Client: What is the target, and what design do we start from?

Consultant: The target is an HTH HARE-type domain-containing protein from Amniota, and the binder is an antibody Fv, a paired VH and VL. Every structure and every shift in binding described here is computed, not measured.

Target: MKEMKQRRKKERTWAEAARLVLENYSDAPMTPKQILQVIEAEGLKEMRNGTSPLACLNAMLHSNSRGGDGLFYKLPGRISLFTLK
Starting design: VH: QVQLQQPGAELVKPGASVKLSCKASGYTFTIEYMNWVKQRPGQGLEWIGNIFPYDGKTNYNEKFKRKATLTVDTSSSTAYMQLSSLTSDDSAVYYCVRMEKSLLKFDYWGQGTLVTVSA VL: DIVMTQAAPSVSVTPGESVSISCRSSKSLVNKYGVTRLYWFLQRPGQSPQLLIYRVSKRFSGVPDRFSGSGSGTAFTLRISRVEAEDVGVYYCLQSLRSTATFGAGTKLELK

Backbone model:
């Protein structure tokens, strides 16, 4: 019971992983595809089988860029580019 | 396939200006940094600055802030560097270099433009 | 204003042997998340520079595994094992911790 309480130390949310990526590129916005490429290459979030990581990340970025209390800012324009607030 | 095309040479007079071009192809030009690097004959590499083509924001090496001006034309996927008030110290090869933002890779280099400043 | 120092302007090595090239920064290159934007390039005679190593130790595509990068903080090393004639040229380190970048002065690799 106690041994099953601890989760692996690499379990991050999509928001936490994206924040780590964007902090390293603070003067340049990134697309969801660019952010995901870093997450995958650096192992910033565990990828589950049978899911679409890009779809999950994209949904989180758009959801978390609405209104005044979101973590991310989506730049205007046709290309979806995101920065930290 | 990514390519950065630069003219081979430019001959210019002291005190004049020159505008060097770097035509990019094979990727989305607006979402990757373009960098410029100087190399005088027989000498090392100096980073001049970069530009993010989407918004035209630039960062410069302080040494080059009054010498170089970086711009882009997104409709032609071309980056430009203007060098002003040319002197013999500006005679060098100038490279354009893409930095792929996802993994911070300076992965593609142009062939370089040899600028010769001659009285 | 981060100064990059490659103390050795040249190194000589016997073909088939190993060599190390050093690079030091005037300030730590580690950000608060442990990411270090330190690069190694090779410029062969008459050619444009080419990327070998990014982020201290990541080998760029197509670079043989006899090239390896290591280091942390302010001290960095490029190791080349089983040196071949095609490895002759000038090796540069570069930092890009913030929005700007700085090259080291270069280290020329020559064969004995």
């Amino acid at each position: 019971m106690k041994e099953m309480k601890q989760r692996r130390k690499k379990e991050r949310t999509w928001a936490e992983a994206a924040r780590l990526v964007l902090e390293n590129y603070s003067d340049a916005p990134m697309t969801p595809k660019q952010i995901l490429q870093v997450i995958e290459a650096e192992g910033l979030k565990e990828m589950r089988n049978g899911t679409s990581p890009l779809a999950c990340l994209n949904a989180m970025l758009h959801s978390n860029s609405r209104g005044g209390d979101g973590l991310f800012y989506k730049l205007p324009g046709r290309i979806s580019l995101f920065t930290l607030k | 396939q990514v390519q950065l095309q630069q003219p081979g040479a430019e001959l210019v007079k002291p005190g004049a200006s020159v505008k060097l071009s770097c035509k990019a192809s094979g990727y989305t030009f607006t979402i990757e940094y373009m960098n410029w690097v100087k190399q005088r004959p027989g000498q090392g590499l100096e980073w001049i600055g970069n530009i993010f083509p989407y918004d035209g924001k630039t960062n410069y090496n302080e040494k080059f802030k009054r010498k170089a001006t970086l711009t882009v034309d997104t409709s032609s996927s071309t980056a430009y560097m203007q060098l002003s008030s040319l002197t013999s110290d500006d005679s060098a090869v100038y490279y354009c270099v893409r930095m792929e933002k996802s993994l911070l890779k300076f992965d593609y280099w142009g062939q370089g433009t040899l600028v010769t400043v001659s009285a | 204003d981060i100064v990059m120092t490659q103390a050795a302007p040249s190194v000589s090595v016997t073909p088939g042997e190993s060599v190390s090239i050093s690079c030091r920064s005037s300030k730590s290159l580690v950000n608060k998340y442990g990411v270090t934007r330190l690069y190694w390039f090779l410029q062969r005679p008459g050619q444009s520079p080419q990327l070998l190593i990014y982020r201290v130790s990541k080998r760029f595509s197509g670079v043989p595994d006899r090239f390896s990068g290591s280091g942390s903080g302010t001290a960095f090393t490029l190791r080349i094992s089983r040196v071949e004639a095609e490895d002759v040229g000038v090796y540069y380190c570069l930092q890009s911790l913030r929005s700007t970048a700085t090259f080291g002065a270069g280290t020329k690799l020559e064969l004995k």

Client: How does the starting design sit?

Consultant: I use H: and L: for the binder's chains and no prefix for target residues; numbering runs sequentially along each chain. The modelled site combines two helical stretches, around L20 to N24 and Q34 to E42, with the loops at Y25 to T31 and L75 to L81. H:I31 rests against I79 and its backbone hydrogen-bonds to Q34, where H:E32 also bonds. H:Y33 bonds to D27 and lies on A28, H:F52 covers P29, and H:Y54 sits against L75 and L81 while bonding to the backbone of P76. In CDR-H3, H:K101 bonds to the backbone of P29, H:S102 to Y25 and Q37, H:L103 lies on V38 and A41, and H:L104 on Y25. The light chain covers the first helix: L:N31 and L:R37 bond to N24, and L:Y33 reaches R19, L20 and E23. L:R55 pairs with E42, and L:S99 bonds to D27.

Client: Take a variant with H:L103I, L:N31Q and L:Y33S. What happens?

Consultant: Predicted binding is unchanged, so the starting design remains the current lead. I103 loses the contact with V38 and A41. Q31 still bonds to N24, now to its backbone, and S33 gives up the bonds to R19 and E23 and rests on N24 and Y25. H:K101 gains a bond to Q34, which may offset part of what is lost.

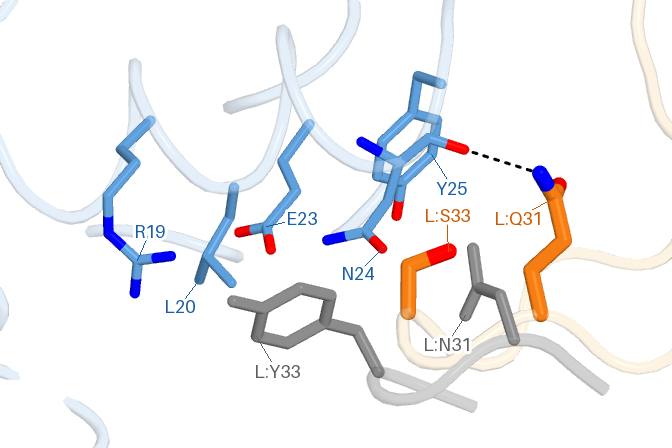
Changes L:Y33S and L:N31Q near target residues R19, L20, E23, N24 and Y25, with old side chains gray, new ones orange and the target blue. The close-ups each come from a single predicted structure, whose polar contacts are dashed; only those that persist from model to model count as bonds in the text.

Client: And H:L103N with H:L104I?

Consultant: Predicted binding is reduced, and the lead stays. N103 no longer touches V38 or A41, while I104 keeps its place against Y25. L:N31 also loses its bond to N24. Isoleucine at 103 lost the same contact in the previous variant without a penalty, so one possible reason is asparagine's polarity beside greasy V38 and A41. The variant doesn't isolate it.

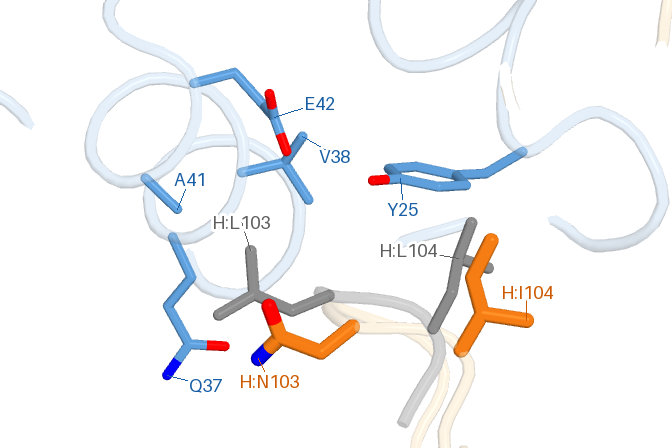
Changes H:L103N and H:L104I near target residues Y25, Q37, V38, A41 and E42.

Client: What about H:Y33F together with H:F52L?

Consultant: This one comes out level with the current lead in predicted affinity, so nothing is carried forward. F33 drops the hydrogen bonds to D27 but still lies on D27 and A28. L52 leaves P29 and only grazes A28. Meanwhile L:R37 swaps its bond to N24 for a salt bridge with D27, and L:N31 loses its bond to N24. The new charge pairing may compensate for the lost contacts.

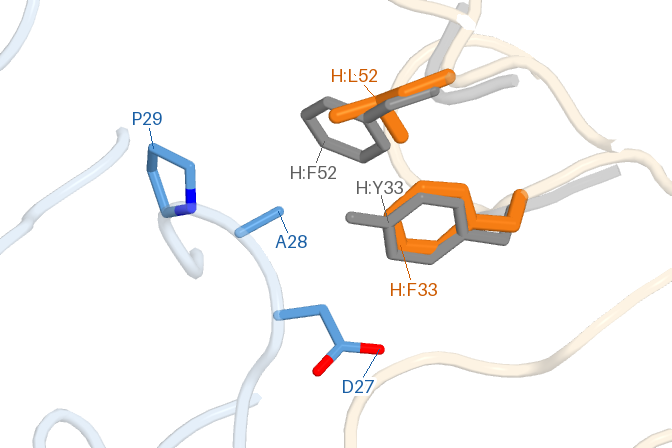
Changes H:Y33F and H:F52L near target residues D27, A28 and P29.

Client: Next, H:I31N, H:Y33R and L:R55Q.

Consultant: Predicted affinity is much lower, and the lead is kept. The model no longer settles on a trustworthy arrangement, so there are no new contacts to read. In the lead, I31 rests on I79, Y33 bonds to D27, and R55 pairs with E42. Polar asparagine is probably a poor substitute for isoleucine against I79, but any of the three changes could be responsible.

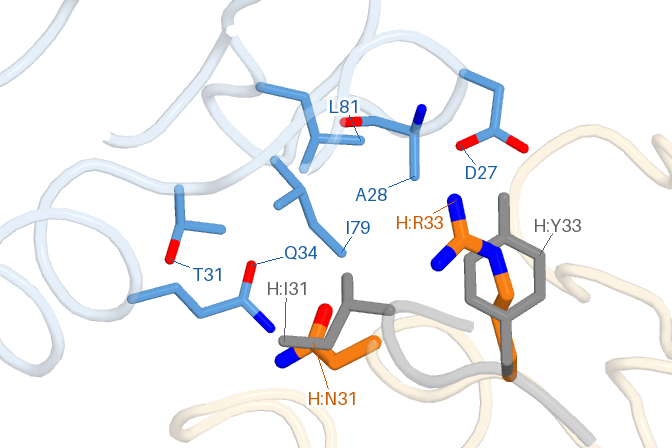
Changes H:I31N and H:Y33R, laid onto the earlier design's pose, near target residues D27, A28, T31, Q34, I79 and L81.

Client: Now H:S102A with L:Y33S.

Consultant: Predicted binding is unchanged, and the lead stays as it was. A102 loses the hydrogen bonds to Y25 and Q37 but sits against Q34 and Q37. S33 again gives up R19, L20 and E23, keeping only N24, and L:N31 loses its bond there. Alanine is about as small as serine, which may be why position 102 still fits.

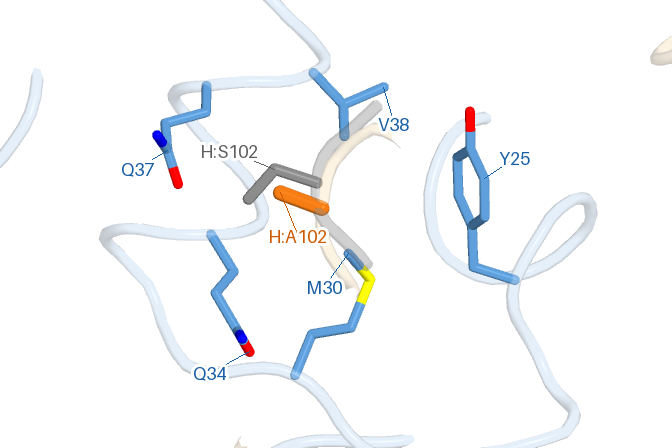
Change H:S102A near target residues Y25, M30, Q34, Q37 and V38.

Client: What do H:Y54A and H:S102N do?

Consultant: They leave predicted affinity much lower, with no reliable modelled pose, so the lead is retained. Y54 had covered L75 and L81 and bonded to the backbone of P76; S102 had bonded to Y25 and Q37. Alanine is probably too small to replace the tyrosine's broad contact, though asparagine at 102 may share the blame.

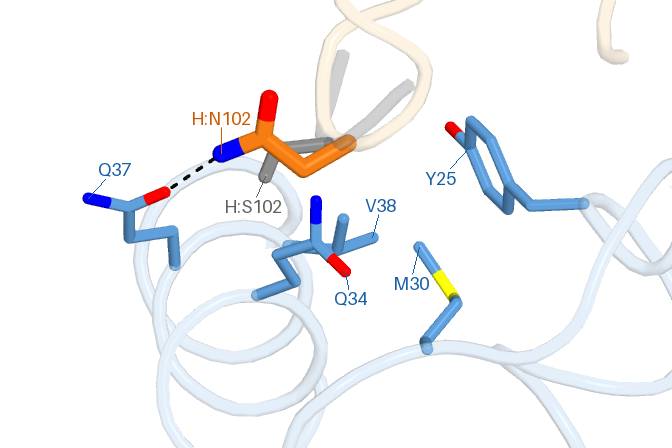
Change H:S102N near target residues Y25, M30, Q34, Q37 and V38.

Client: Try H:I31V, H:F52Y and L:V35L.

Consultant: Predicted binding is reduced, and the lead doesn't change. The contacts don't explain why. V31 keeps its backbone bond to Q34 and touches T31, Q34, I79 and L81. Y52 exchanges its packing against P29 for a bond to that residue's backbone, and L35 now rests on Y25, where valine had only grazed N24.

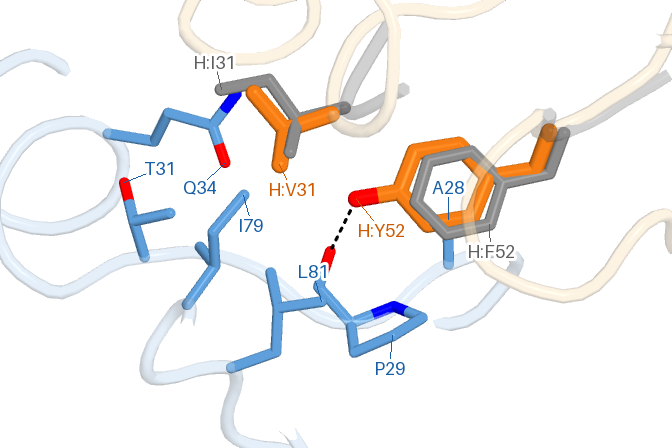
Changes H:I31V and H:F52Y near target residues A28, P29, T31, Q34, I79 and L81.

Client: Then H:K101E with L:Y33F?

Consultant: Predicted binding is improved, and both changes carry forward into a new current lead. F33 trades the tyrosine's bonds to R19 and E23 for contact with L20, N24, Y25 and L44. E101 loses the bond to P29, rests on A28, and puts a negative charge close to D27, which is also negative. L:R37 now pairs with D27, while H:I31 loses its backbone bond to Q34. The greasy ring beside L20 and L44 is the likelier source of the gain, but the pair was not separated.

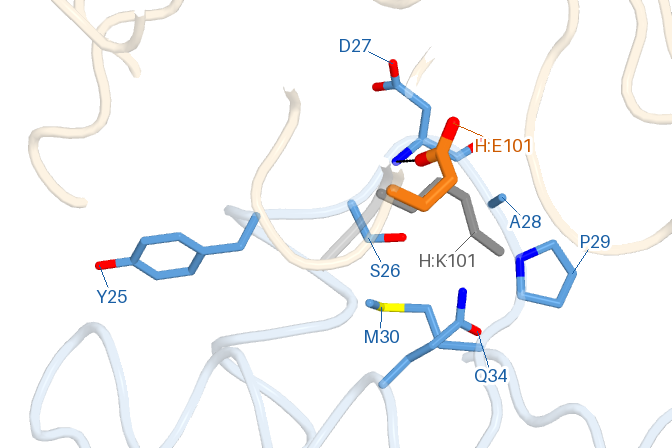
Change H:K101E near target residues Y25, S26, D27, A28, P29, M30 and Q34.

Client: On that lead, H:G56S, H:M99F and H:E101Q.

Consultant: Predicted affinity is higher again, and all three changes join the lead. S56 and F99 make no lasting contact with the target. Q101 bonds to S26, Q34 and the backbone of P29, and lies against M30 and Q34. H:I31 regains its backbone bond to Q34, although L:S99 loses its bond to D27. Replacing the glutamate with a neutral side chain removes a like charge near D27, which plausibly helps; what the other two add is unknown.

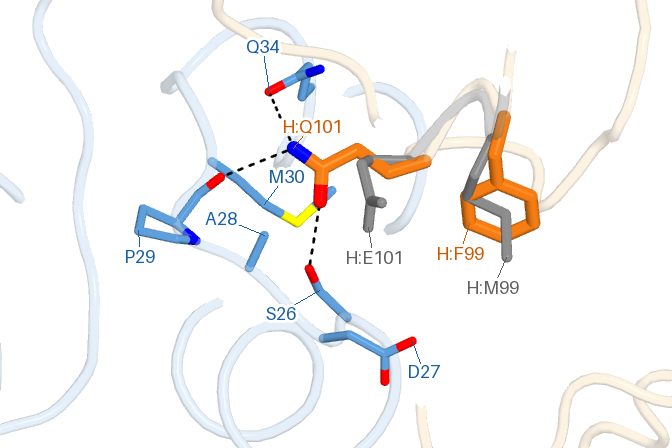
Changes H:E101Q and H:M99F near target residues S26, D27, A28, P29, M30 and Q34.

Client: What of L:V30E and L:L97F?

Consultant: Predicted binding is improved, and both changes are kept in the new lead. The contacts offer no explanation: neither position holds a lasting contact with the target before or after the change. The gain belongs to the pair, with its cause open.

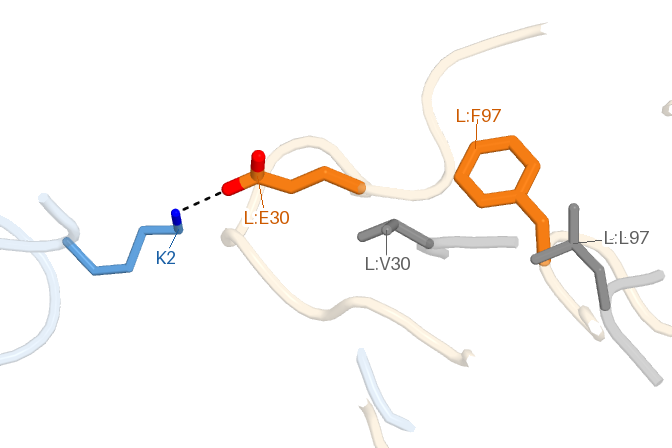
Changes L:V30E and L:L97F, with target residue K2 drawn.

Client: Larger rings next: H:I31F, H:Y33W and L:N31Y.

Consultant: Predicted affinity is lower, so the lead stands. F31 keeps the backbone bond to Q34 and touches T31, I79 and L81. W33 still lies on D27 and A28 but loses the bond to the backbone of D27, and Y31 gives up its bond to N24 for a glancing touch. H:F52 gains L81, while L:F33 loses L44. The added bulk may cost more in lost polar contacts than it returns, though no single change can be blamed.

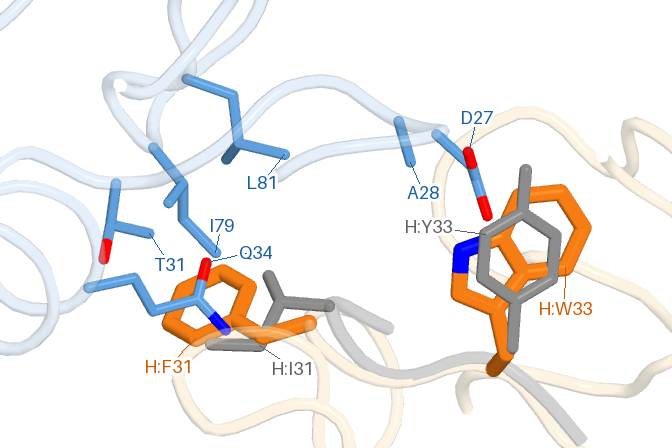
Changes H:I31F and H:Y33W near target residues D27, A28, T31, Q34, I79 and L81.

Client: How about H:L104N, L:R37K and L:S99T?

Consultant: No change in predicted binding, and the lead is kept. N104 replaces leucine's packing on Y25 with a bond to that residue's backbone. K37 loses the salt bridge with D27 and merely brushes Y25, S26 and D27; T99 loses its bond to D27. H:Q101 picks up a bond to S26, which may balance some of this.

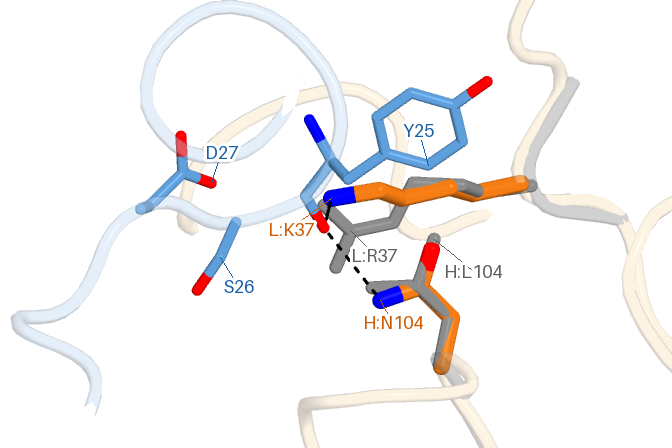
Changes L:R37K and H:L104N near target residues Y25, S26 and D27.

Client: And H:I31V, H:Q101L and H:S102A?

Consultant: Predicted binding is reduced; the lead remains. L101 touches A28 and M30 but loses the bonds to Q34 and the backbone of P29, which a leucine side chain cannot make. V31 keeps its backbone bond but leaves T31 and I79 for L81. A102 sits on Q34 and Q37 without bonding to Q37, and L:F33 loses L20 and Y25. The lost bonds at 101 are a reasonable suspect, not a proven one.

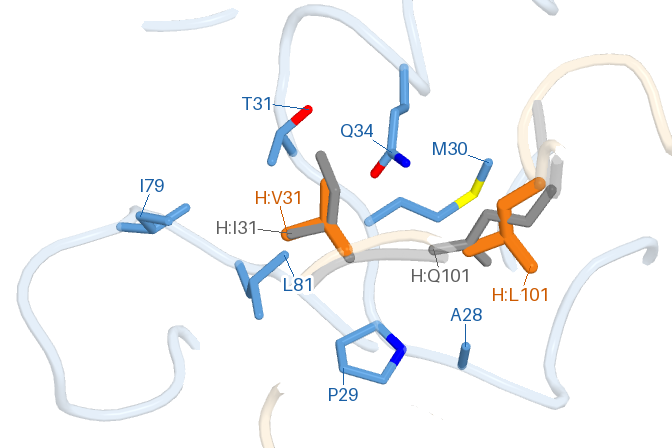
Changes H:Q101L and H:I31V near target residues A28, P29, M30, T31, Q34, I79 and L81.

Client: Now H:Y54R with H:S102M.

Consultant: Predicted affinity is much lower and the modelled pose is unreliable, so the lead holds. Y54 had rested on L75 and L81 and bonded to the backbone of P76, while S102 had bonded to Q37. A charged arginine probably suits those two leucines poorly, but methionine's extra size at 102 could matter as well.

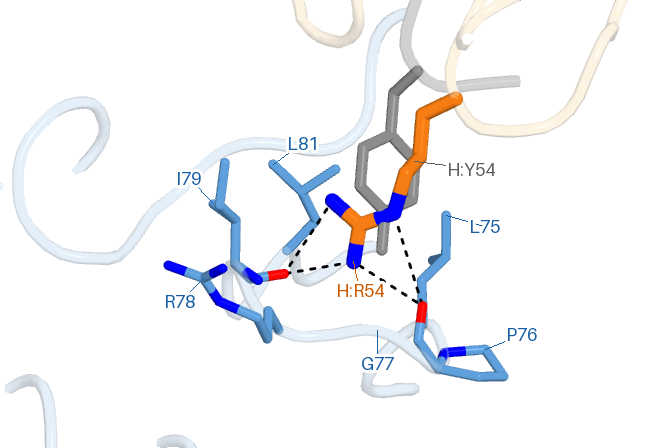
Change H:Y54R near target residues L75, P76, G77, R78, I79 and L81.

Client: What about H:I31K, H:F52L and L:K32Y?

Consultant: Predicted binding is greatly reduced, again without a dependable pose, and the lead is unchanged. The lead has I31 against T31, Q34 and I79, F52 on A28 and P29, and K32 in a salt bridge with E23. Lysine's charge is a likely problem beside I79, yet losing the pairing with E23 could also contribute.

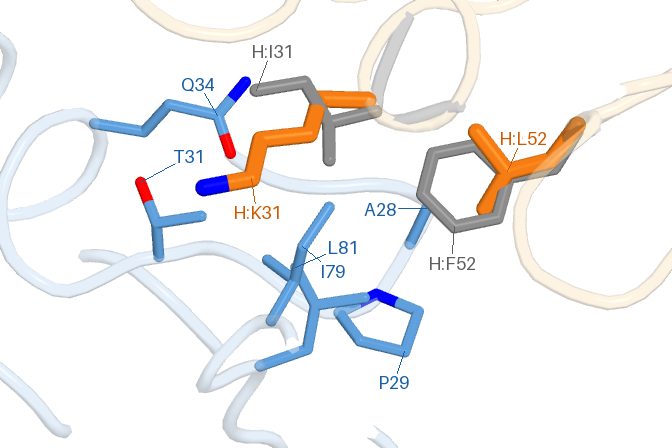
Changes H:I31K and H:F52L, laid onto the earlier design's pose, near target residues A28, P29, T31, Q34, I79 and L81.

Client: Then H:I31Y, H:S102Y and L:V35D.

Consultant: Much lower predicted affinity, no trustworthy pose, and the same lead. S102 bonds to Q37 in the lead, and V35 rests on Y25. Tyrosine is far larger than serine, so crowding at 102 is one plausible cause; the other two changes can't be cleared.

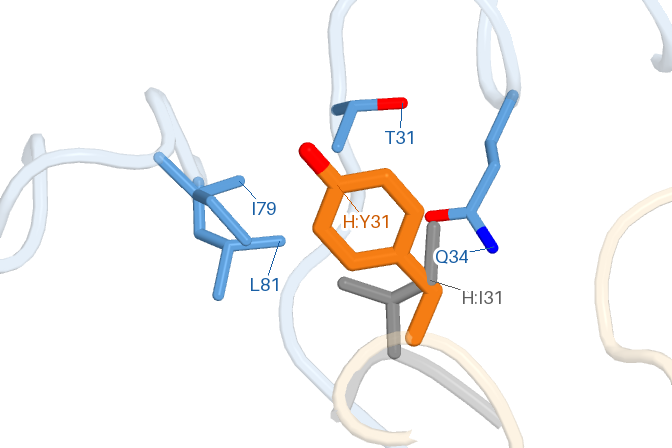
Change H:I31Y, laid onto the earlier design's pose, near target residues T31, Q34, I79 and L81.

Client: And H:F52R with H:L103Y?

Consultant: Predicted binding is greatly reduced, the pose can't be trusted, and neither change is adopted. F52 lies on A28 and P29 in the lead, whereas L103 only skims Q37 and A41. Swapping a greasy ring for a charged chain against A28 and P29 is the likelier fault, though the bulkier tyrosine may add to it.

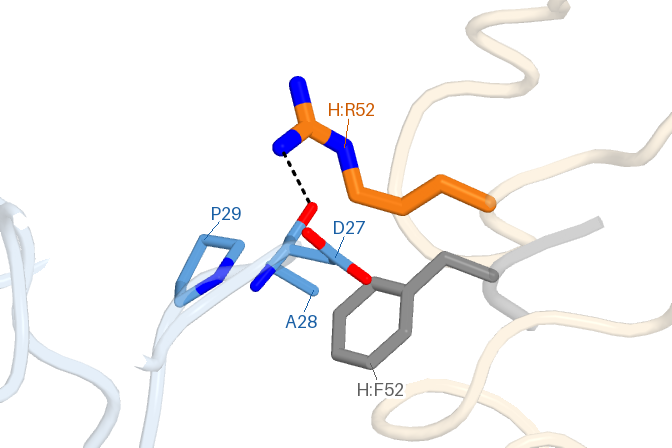
Change H:F52R near target residues D27, A28 and P29.

Client: Which design stands at the end?

Consultant: The lead set by L:V30E and L:L97F is the overall best, with predicted affinity much higher than the start. It carries H:G56S, H:M99F, H:K101Q, L:V30E, L:Y33F and L:L97F.

Final design: VH: QVQLQQPGAELVKPGASVKLSCKASGYTFTIEYMNWVKQRPGQGLEWIGNIFPYDSKTNYNEKFKRKATLTVDTSSSTAYMQLSSLTSDDSAVYYCVRFEQSLLKFDYWGQGTLVTVSA VL: DIVMTQAAPSVSVTPGESVSISCRSSKSLENKFGVTRLYWFLQRPGQSPQLLIYRVSKRFSGVPDRFSGSGSGTAFTLRISRVEAEDVGVYYCLQSFRSTATFGAGTKLELK

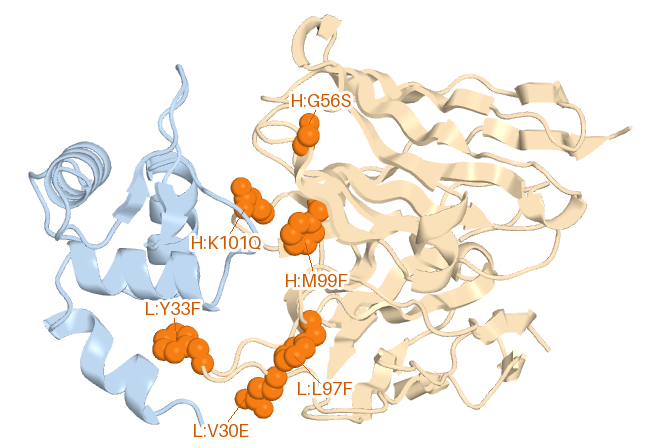
The whole final complex, with the target pale blue, the binder pale orange, and side chains that differ from the start as orange spheres.

Client: So what does this target want from a binder?

Consultant: The predictions favor a heavy chain with greasy and aromatic side chains over the loops. At H:31, isoleucine is the safest choice: valine and phenylalanine appear only in variants with reduced predicted binding, and asparagine, lysine and tyrosine only in much weaker ones. H:Y54 is best left as tyrosine against L75 and L81, since alanine and arginine both coincide with large losses, though always alongside a change at H:102. That position favors a small residue. Alanine gives mixed results, and asparagine, methionine and tyrosine all accompany large losses.

At H:33, an aromatic ring over D27 and A28 looks right; phenylalanine is tolerated, while tryptophan and arginine occur only in weaker variants. Phenylalanine is the safe choice at H:52, arginine is best avoided, and leucine's record is mixed. H:101 favors glutamine, which is neutral and able to bond around P29 and Q34.

On the light chain, phenylalanine at L:33 suits the patch formed by L20, Y25 and L44. Positive charges at L:32 and L:55 match E23 and E42, although their importance was never isolated. L:R37 pairs with D27, but lysine there, among other changes, costs nothing in the predictions. The gain that came with L:V30E and L:L97F is worth keeping, without a contact-based reason to generalize from.